The surface that this nanobody covers on its target, an ArsR family transcriptional regulator from Streptomyces, spans a set of strands and the helices and loops beside them. It mixes exposed hydrophobic side chains with charged ones, many of them arginines. All structures and binding outcomes described here are computed predictions, and none has been checked by experiment.

The target sequence is: MVNEQTGRWSFLTGYARVLIVVARDPAIRLCDIAAACHITERTAQNIVTGLEQAGYLRRERAGRRTRYILCLDGTLRHPTEAHLPVRALLELFTRHDGKR

The starting nanobody is: QVQLVESGGALVQPGGSLRLSCAASGFTYKYFEDRWYRQAPGKEREWVAGITSLLRSPSYEDSVEGRFTISRDDARNTVYLQMNSLKPEDTAVYYCTKHVFVSRSEPPIYYWGQGTQVTVSS

Predicted structure:
Amino acid sequence: MVNEQTGRWSFLTGYARVLIVVARDPAIRLCDIAAACHITERTAQNIVTGLEQAGYLRRERAGRRTRYILCLDGTLRHPTEAHLPVRALLELFTRHDGKR
Amino acid sequence: QVQLVESGGALVQPGGSLRLSCAASGFTYKYFEDRWYRQAPGKEREWVAGITSLLRSPSYEDSVEGRFTISRDDARNTVYLQMNSLKPEDTAVYYCTKHVFVSRSEPPIYYWGQGTQVTVSS
Repeated sequence: MVNEQTGRWSFLTGYARVLIVVARDPAIRLCDIAAACHITERTAQNIVTGLEQAGYLRRERAGRRTRYILCLDGTLRHPTEAHLPVRALLELFTRHDGKR
Repeated sequence: QVQLVESGGALVQPGGSLRLSCAASGFTYKYFEDRWYRQAPGKEREWVAGITSLLRSPSYEDSVEGRFTISRDDARNTVYLQMNSLKPEDTAVYYCTKHVFVSRSEPPIYYWGQGTQVTVSS
């Protein structure tokens, strides 16, 4: 992770990190999103809300747990990447997970 | 025409085990999530477990974690719920579902089975 005092950029946005974390565990709690992404819970909530408003995920409650559903074929937002679906981004990080 | 058919529900004693199956036909989506829900009499339907097709990472509601295991057999297009150490509070109709979310401008599509009854009593 790049140090905020000496390096102010990273290859991925917080939005991409939240998507990756949620894709790994669609039942993850907000506090655990925040911990995994090294951000505050308020920031994590704002990111989740922004992703939902843009249609990249939906929150669903069934019983005691909120779950997320990702729009895997939704294209990336910036014009330079708009030809790629979200699943292409996620597959890069999930292929190294080693799941059966 | 997509159909999901649950089976394996039964009457068992506390501490017992059951294996539920959900066989799918007519389902052709590549990217989806399988879930199990349950509904006890007089209660709201609740999520129990899920597994995604992309990551194959299982997840569980807190009260069943460590006792229930969700798995898939892709060759049979079947999803399973292995339920161990069953308790009276696990008594419910169990439903399997498949969910797909293919377009940002469209709502997710949900497919539901008819349910299978699980009863845990002495």

Residues are numbered sequentially along each chain, not by an antibody scheme. Each mutant is made from and compared with the parent, the best design up to that point.

The mutation Y110N replaces a CDR3 tyrosine that hydrogen-bonds to target Glu60 and rests against Ile69. It is predicted to impair binding, and the mutant cannot be placed reliably on the target. Asparagine is probably too short to reach the same partners.

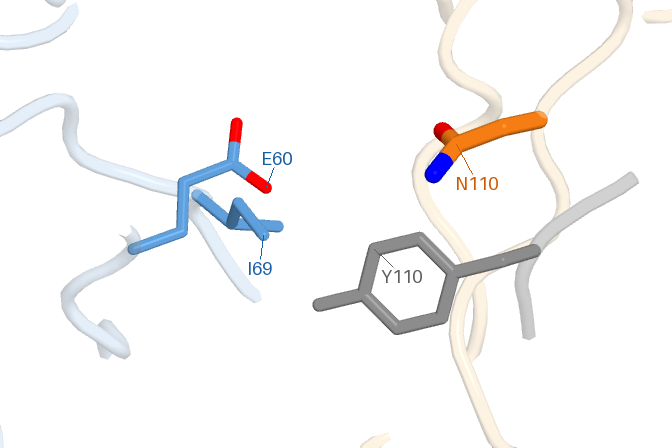
Y110N beside target Glu60 and Ile69, with the old side chain in gray, the new one in orange and target residues in blue. Only one of the repeated predictions is pictured each time, with dashes for its possible hydrogen bonds; only those that persist from model to model count as bonds in the text.

In CDR1, Y31E changes a tyrosine that lies against target Leu72 and Arg87 and hydrogen-bonds to Glu91. Predicted affinity is lower. The binding mode is uncertain, but glutamate would remove the aromatic surface and could repel Glu91.

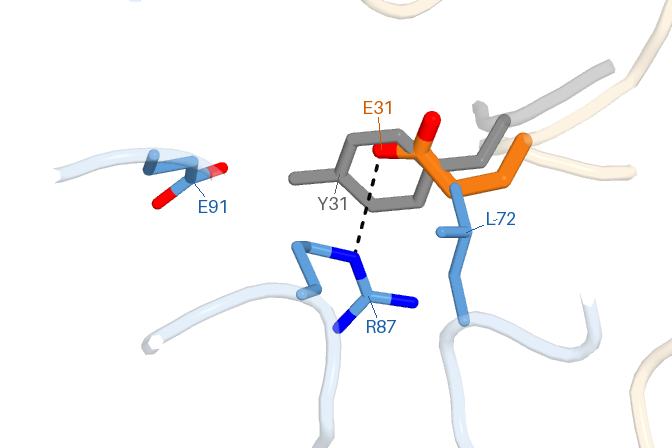
Y31E with target Leu72, Arg87 and Glu91.

Binder Glu33, also in CDR1, forms a salt bridge with target Arg67. With E33F, the nanobody is expected to be a weaker binder. No dependable pose emerges, and the lost charge pair is the likely cause.

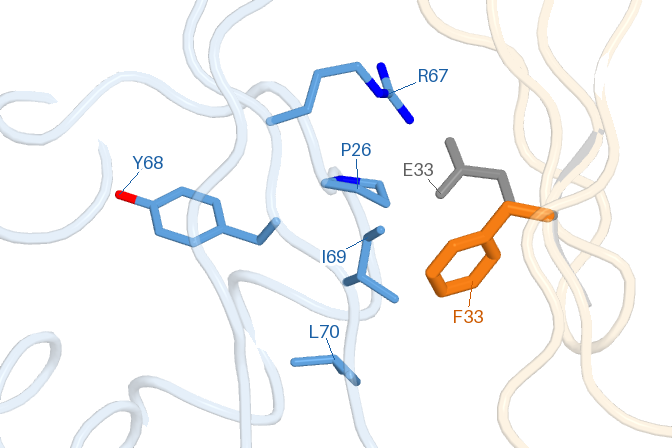
E33F laid onto the parent's pose, near target Arg67, Ile69 and Leu70.

R104W alters a CDR3 arginine that hydrogen-bonds to the backbone of target Ala54 and runs along Gly55, Tyr56, Cys71 and Gly74. The mutation is predicted to diminish binding and leaves the complex poorly defined. A rigid indole may be unable to follow the path of the flexible arginine.

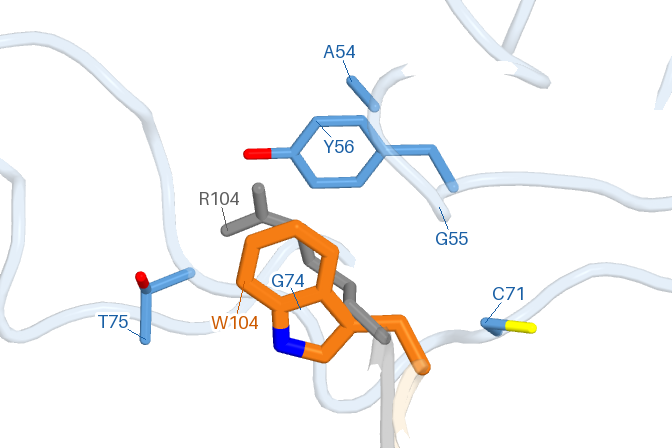
R104W among target Ala54, Tyr56 and Cys71.

R104S puts a small polar residue in place of the same arginine, and predicted affinity is again lower. Although the pose is unreliable, serine presumably falls short of the target backbone. Both substitutions suggest a need for reach combined with hydrogen bonding.

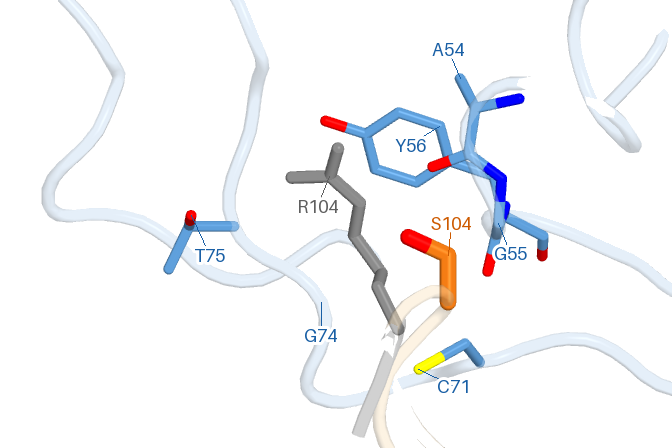
R104S laid onto the parent's pose, near target Ala54, Tyr56 and Cys71.

G50S adds a side chain to a CDR2 glycine that only grazes target Arg67. This mutant is expected to be a weaker binder, and its placement is uncertain. Crowding is possible, but so slight a contact does not explain the result.

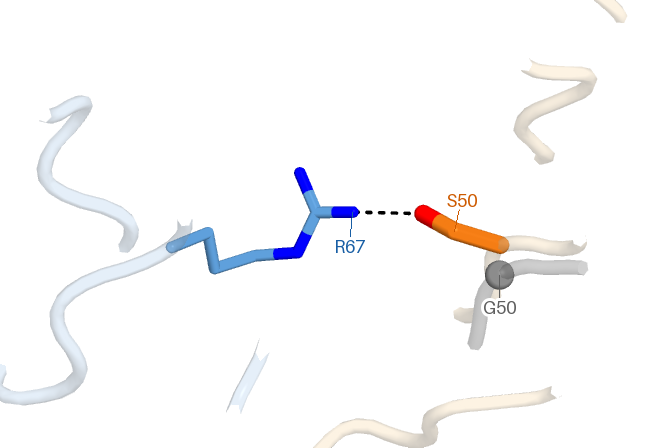
G50S next to target Arg67.

Leu54 in CDR2 sits against target Leu72, Leu90 and Glu91. Mutating it, as L54F, is predicted to improve binding. Phenylalanine keeps these neighbours and also reaches Arg87, so the broader ring probably fills the site more completely. Elsewhere, binder Tyr31 loses its hydrogen bond to target Glu91, and binder Arg35 and Tyr110 lose their packing with target Arg67 and Ile69, respectively. The mutant becomes the parent.

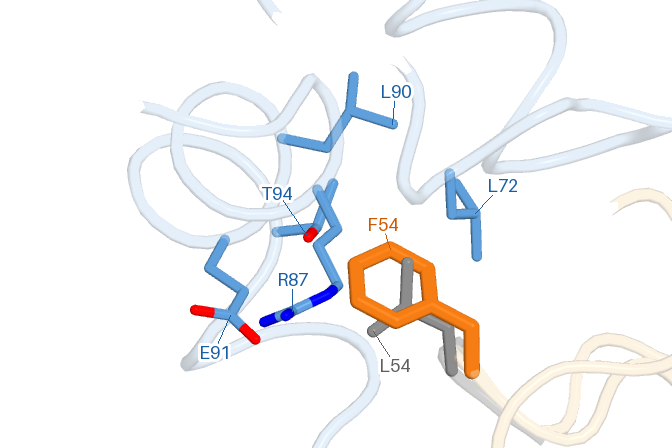
L54F with target Leu72, Arg87, Leu90 and Glu91.

F54I exchanges the ring in that same site for a branched aliphatic side chain. Predicted affinity is far lower, with no trustworthy pose. Hydrophobicity alone appears insufficient here, and branching close to the backbone may fit poorly.

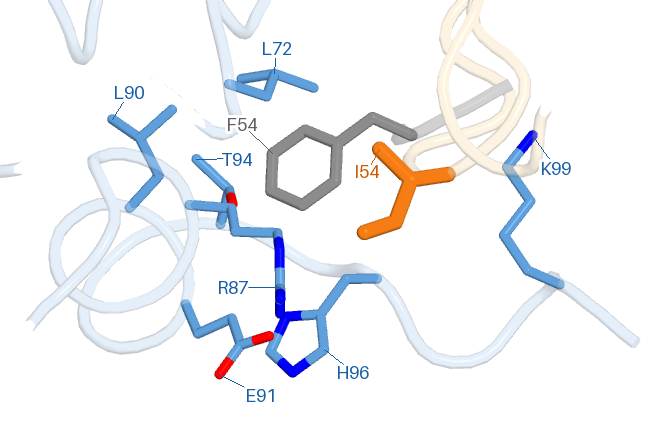
F54I with target Leu72, Arg87, Leu90 and Glu91.

S57D changes a CDR2 serine that hydrogen-bonds to the backbone of target Arg24. It is predicted to impair binding severely. The new contacts cannot be assigned with confidence, but aspartate lacks serine's donor hydroxyl and would be a poor partner for backbone carbonyls.

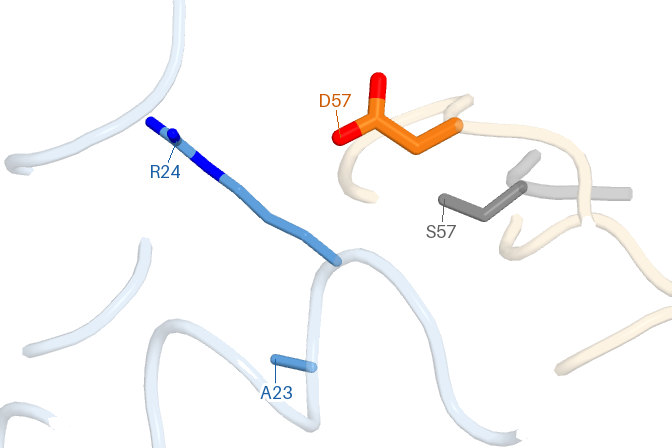
S57D beside target Ala23 and Arg24.

R35D reverses the charge of a CDR1 arginine that pairs with target Glu60 while lying close to the positive Arg67. The mutant is expected to be a stronger binder and is carried forward. Asp35 now forms a salt bridge with Arg67, binder Tyr37 gains a hydrogen bond to that same arginine, and binder Glu65 pairs with target Arg65. Turning repulsion into attraction seems to outweigh losing the Glu60 bridge and the hydrogen bonds from binder Ser59 to target Arg67 and binder Arg104 to target Tyr56.

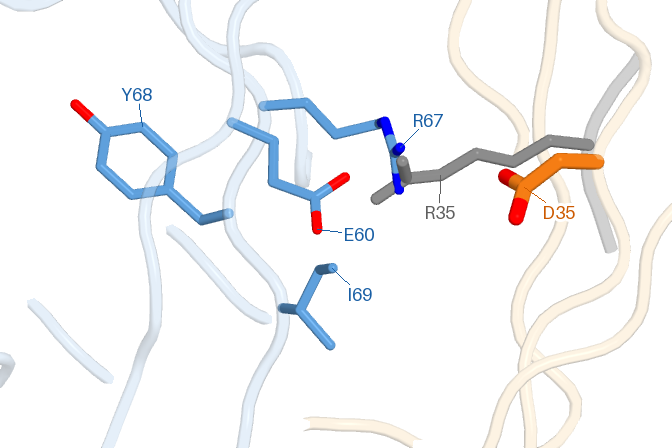
R35D with target Glu60 and Arg67.

F54Q places an amide where the CDR2 ring meets target Leu72, Arg87, Leu90 and Glu91. It is predicted to diminish binding greatly. Glutamine makes no persistent contact, and binder Tyr31 also parts from target Leu72, which suggests that the phenylalanine helps organize this patch.

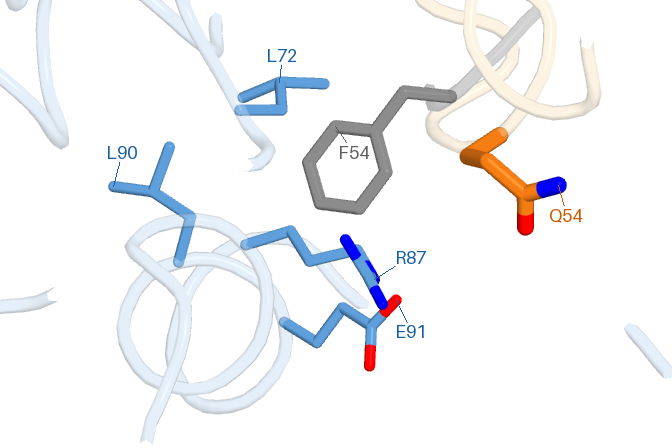
F54Q with target Leu72, Arg87, Leu90 and Glu91.

In the current parent, binder Ser57 hydrogen-bonds to the backbone of target Ala23 and Arg24. With S57Y, predicted affinity is lower. Tyrosine instead lies along target Arg24, Asp25 and Pro26, and this added surface apparently fails to repay the lost hydrogen bonds.

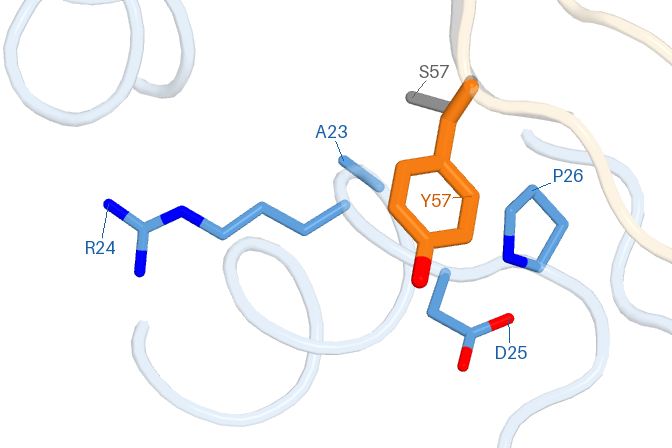
S57Y beside target Ala23, Arg24, Asp25 and Pro26.

F54M offers a flexible hydrophobic side chain to the site that the phenylalanine occupies between target Leu72 and the helix bearing Leu90. The mutant is expected to be a weaker binder. Methionine touches the same residues, so the contacts alone give no explanation, though a flat, rigid ring may fit them more closely.

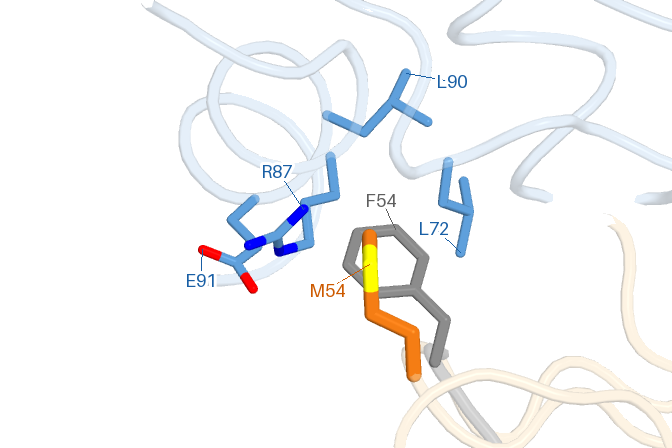
F54M with target Leu72, Arg87, Leu90 and Glu91.

E33W replaces the CDR1 glutamate paired with target Arg67, and predicted affinity is much lower. Tryptophan touches target Leu70, but the salt bridge is gone. Binder Tyr31, Phe54 and Glu65 also lose their respective contacts with target Leu72, Leu90 and Arg65, so the bulky ring may disturb the wider interface.

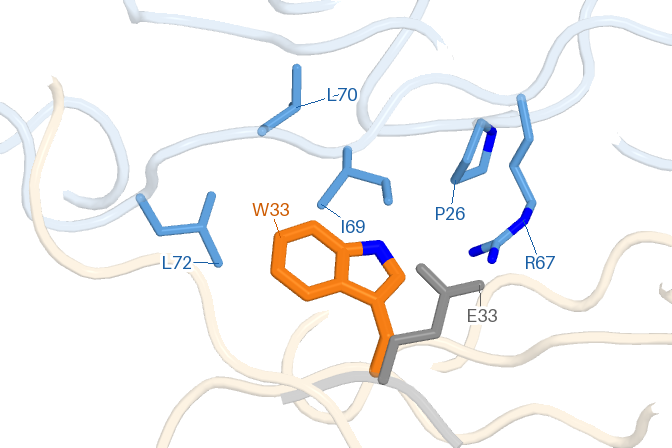
E33W near target Arg67, Leu70 and Leu72.

In CDR3, H99V changes a histidine that leans on target Ile69. The mutation is predicted to boost binding and joins the parent. Valine keeps the Ile69 contact, while binder Pro108 loses its own. No new contact accounts for the gain, but a compact nonpolar side chain plausibly suits isoleucine better than a polar imidazole does.

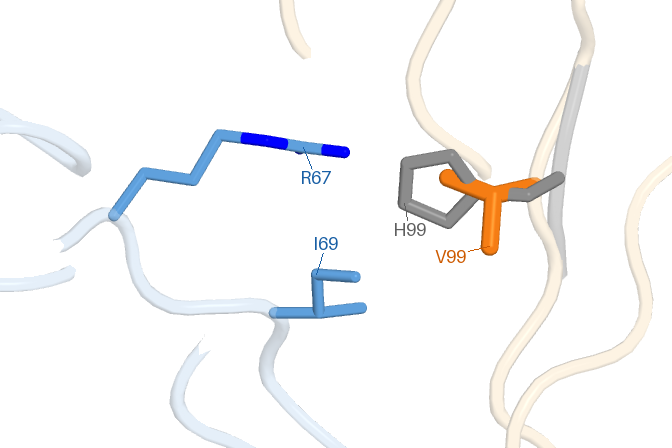
H99V with target Arg67 and Ile69.

L55I shifts the branch point of a CDR2 leucine that touches target Ala23, Arg24 and Thr94. It is predicted to impair binding. Isoleucine retains Ala23 and Thr94 but loses Arg24, probably because its bulk sits closer to the backbone.

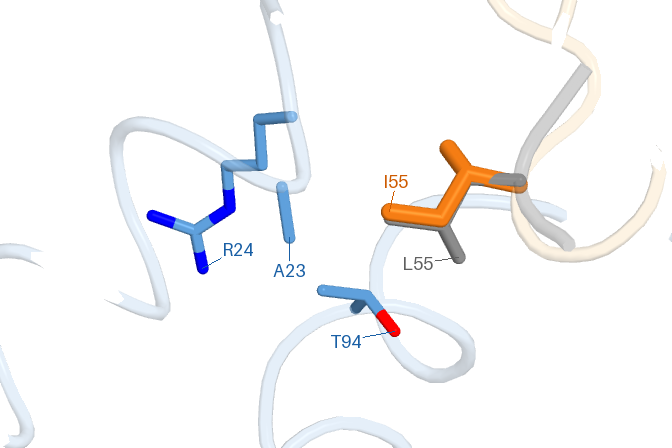
L55I among target Ala23, Arg24 and Thr94.

K30R alters a CDR1 lysine that has no lasting contact with the target. Predicted affinity is essentially unchanged, and the parent is retained. Arginine likewise finds no stable partner, consistent with a position at the margin of the interface.

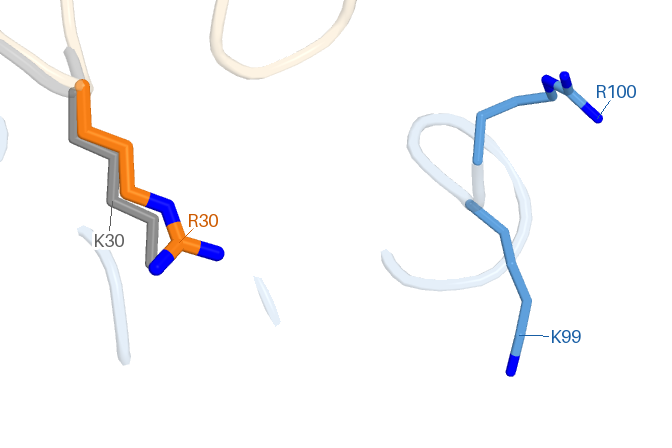
K30R with target Lys99 and Arg100.

The best design combines L54F, R35D and H99V. It has a confidently modelled interface and is expected to be a far stronger binder than the starting nanobody.

Its sequence is: QVQLVESGGALVQPGGSLRLSCAASGFTYKYFEDDWYRQAPGKEREWVAGITSFLRSPSYEDSVEGRFTISRDDARNTVYLQMNSLKPEDTAVYYCTKVVFVSRSEPPIYYWGQGTQVTVSS

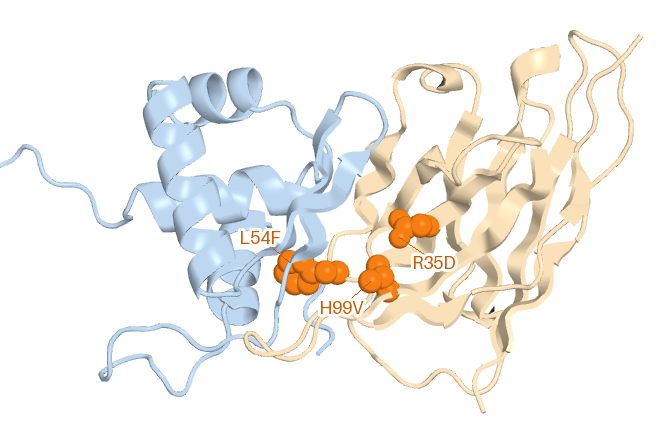
The final complex, with the target in pale blue, the binder in pale orange and the side chains changed by L54F, R35D and H99V as orange spheres.

Taken together, the predictions favor acidic binder residues opposite the arginines in and around the target's strands. Binder Glu33 and Asp35, supported by Tyr37, engage target Arg67, while framework Glu44, Asp62 and Glu65 pair with a basic group made up of target Arg29, Arg61 and Arg65. The hydrophobic patches favor particular shapes: an aromatic ring at binder position 54 alongside Tyr31 over target Leu72, leucine at 55, and a small nonpolar residue at 99 against target Ile69. Binder Phe101 also covers the strands broadly, although no mutant tests it. Binder Ser57 and Arg104 supply hydrogen bonds to the target backbone, and Tyr110 reaches target Glu60.

On the binder, the predictions disfavor a positive charge at 35, aromatic residues at 33, acidic residues at 31 or 57, and the non-aromatic residues tried at 54. They also argue against enlarging Gly50 or Ser57, branching position 55 near the backbone, and giving up the long, hydrogen-bonding side chains at 104 and 110.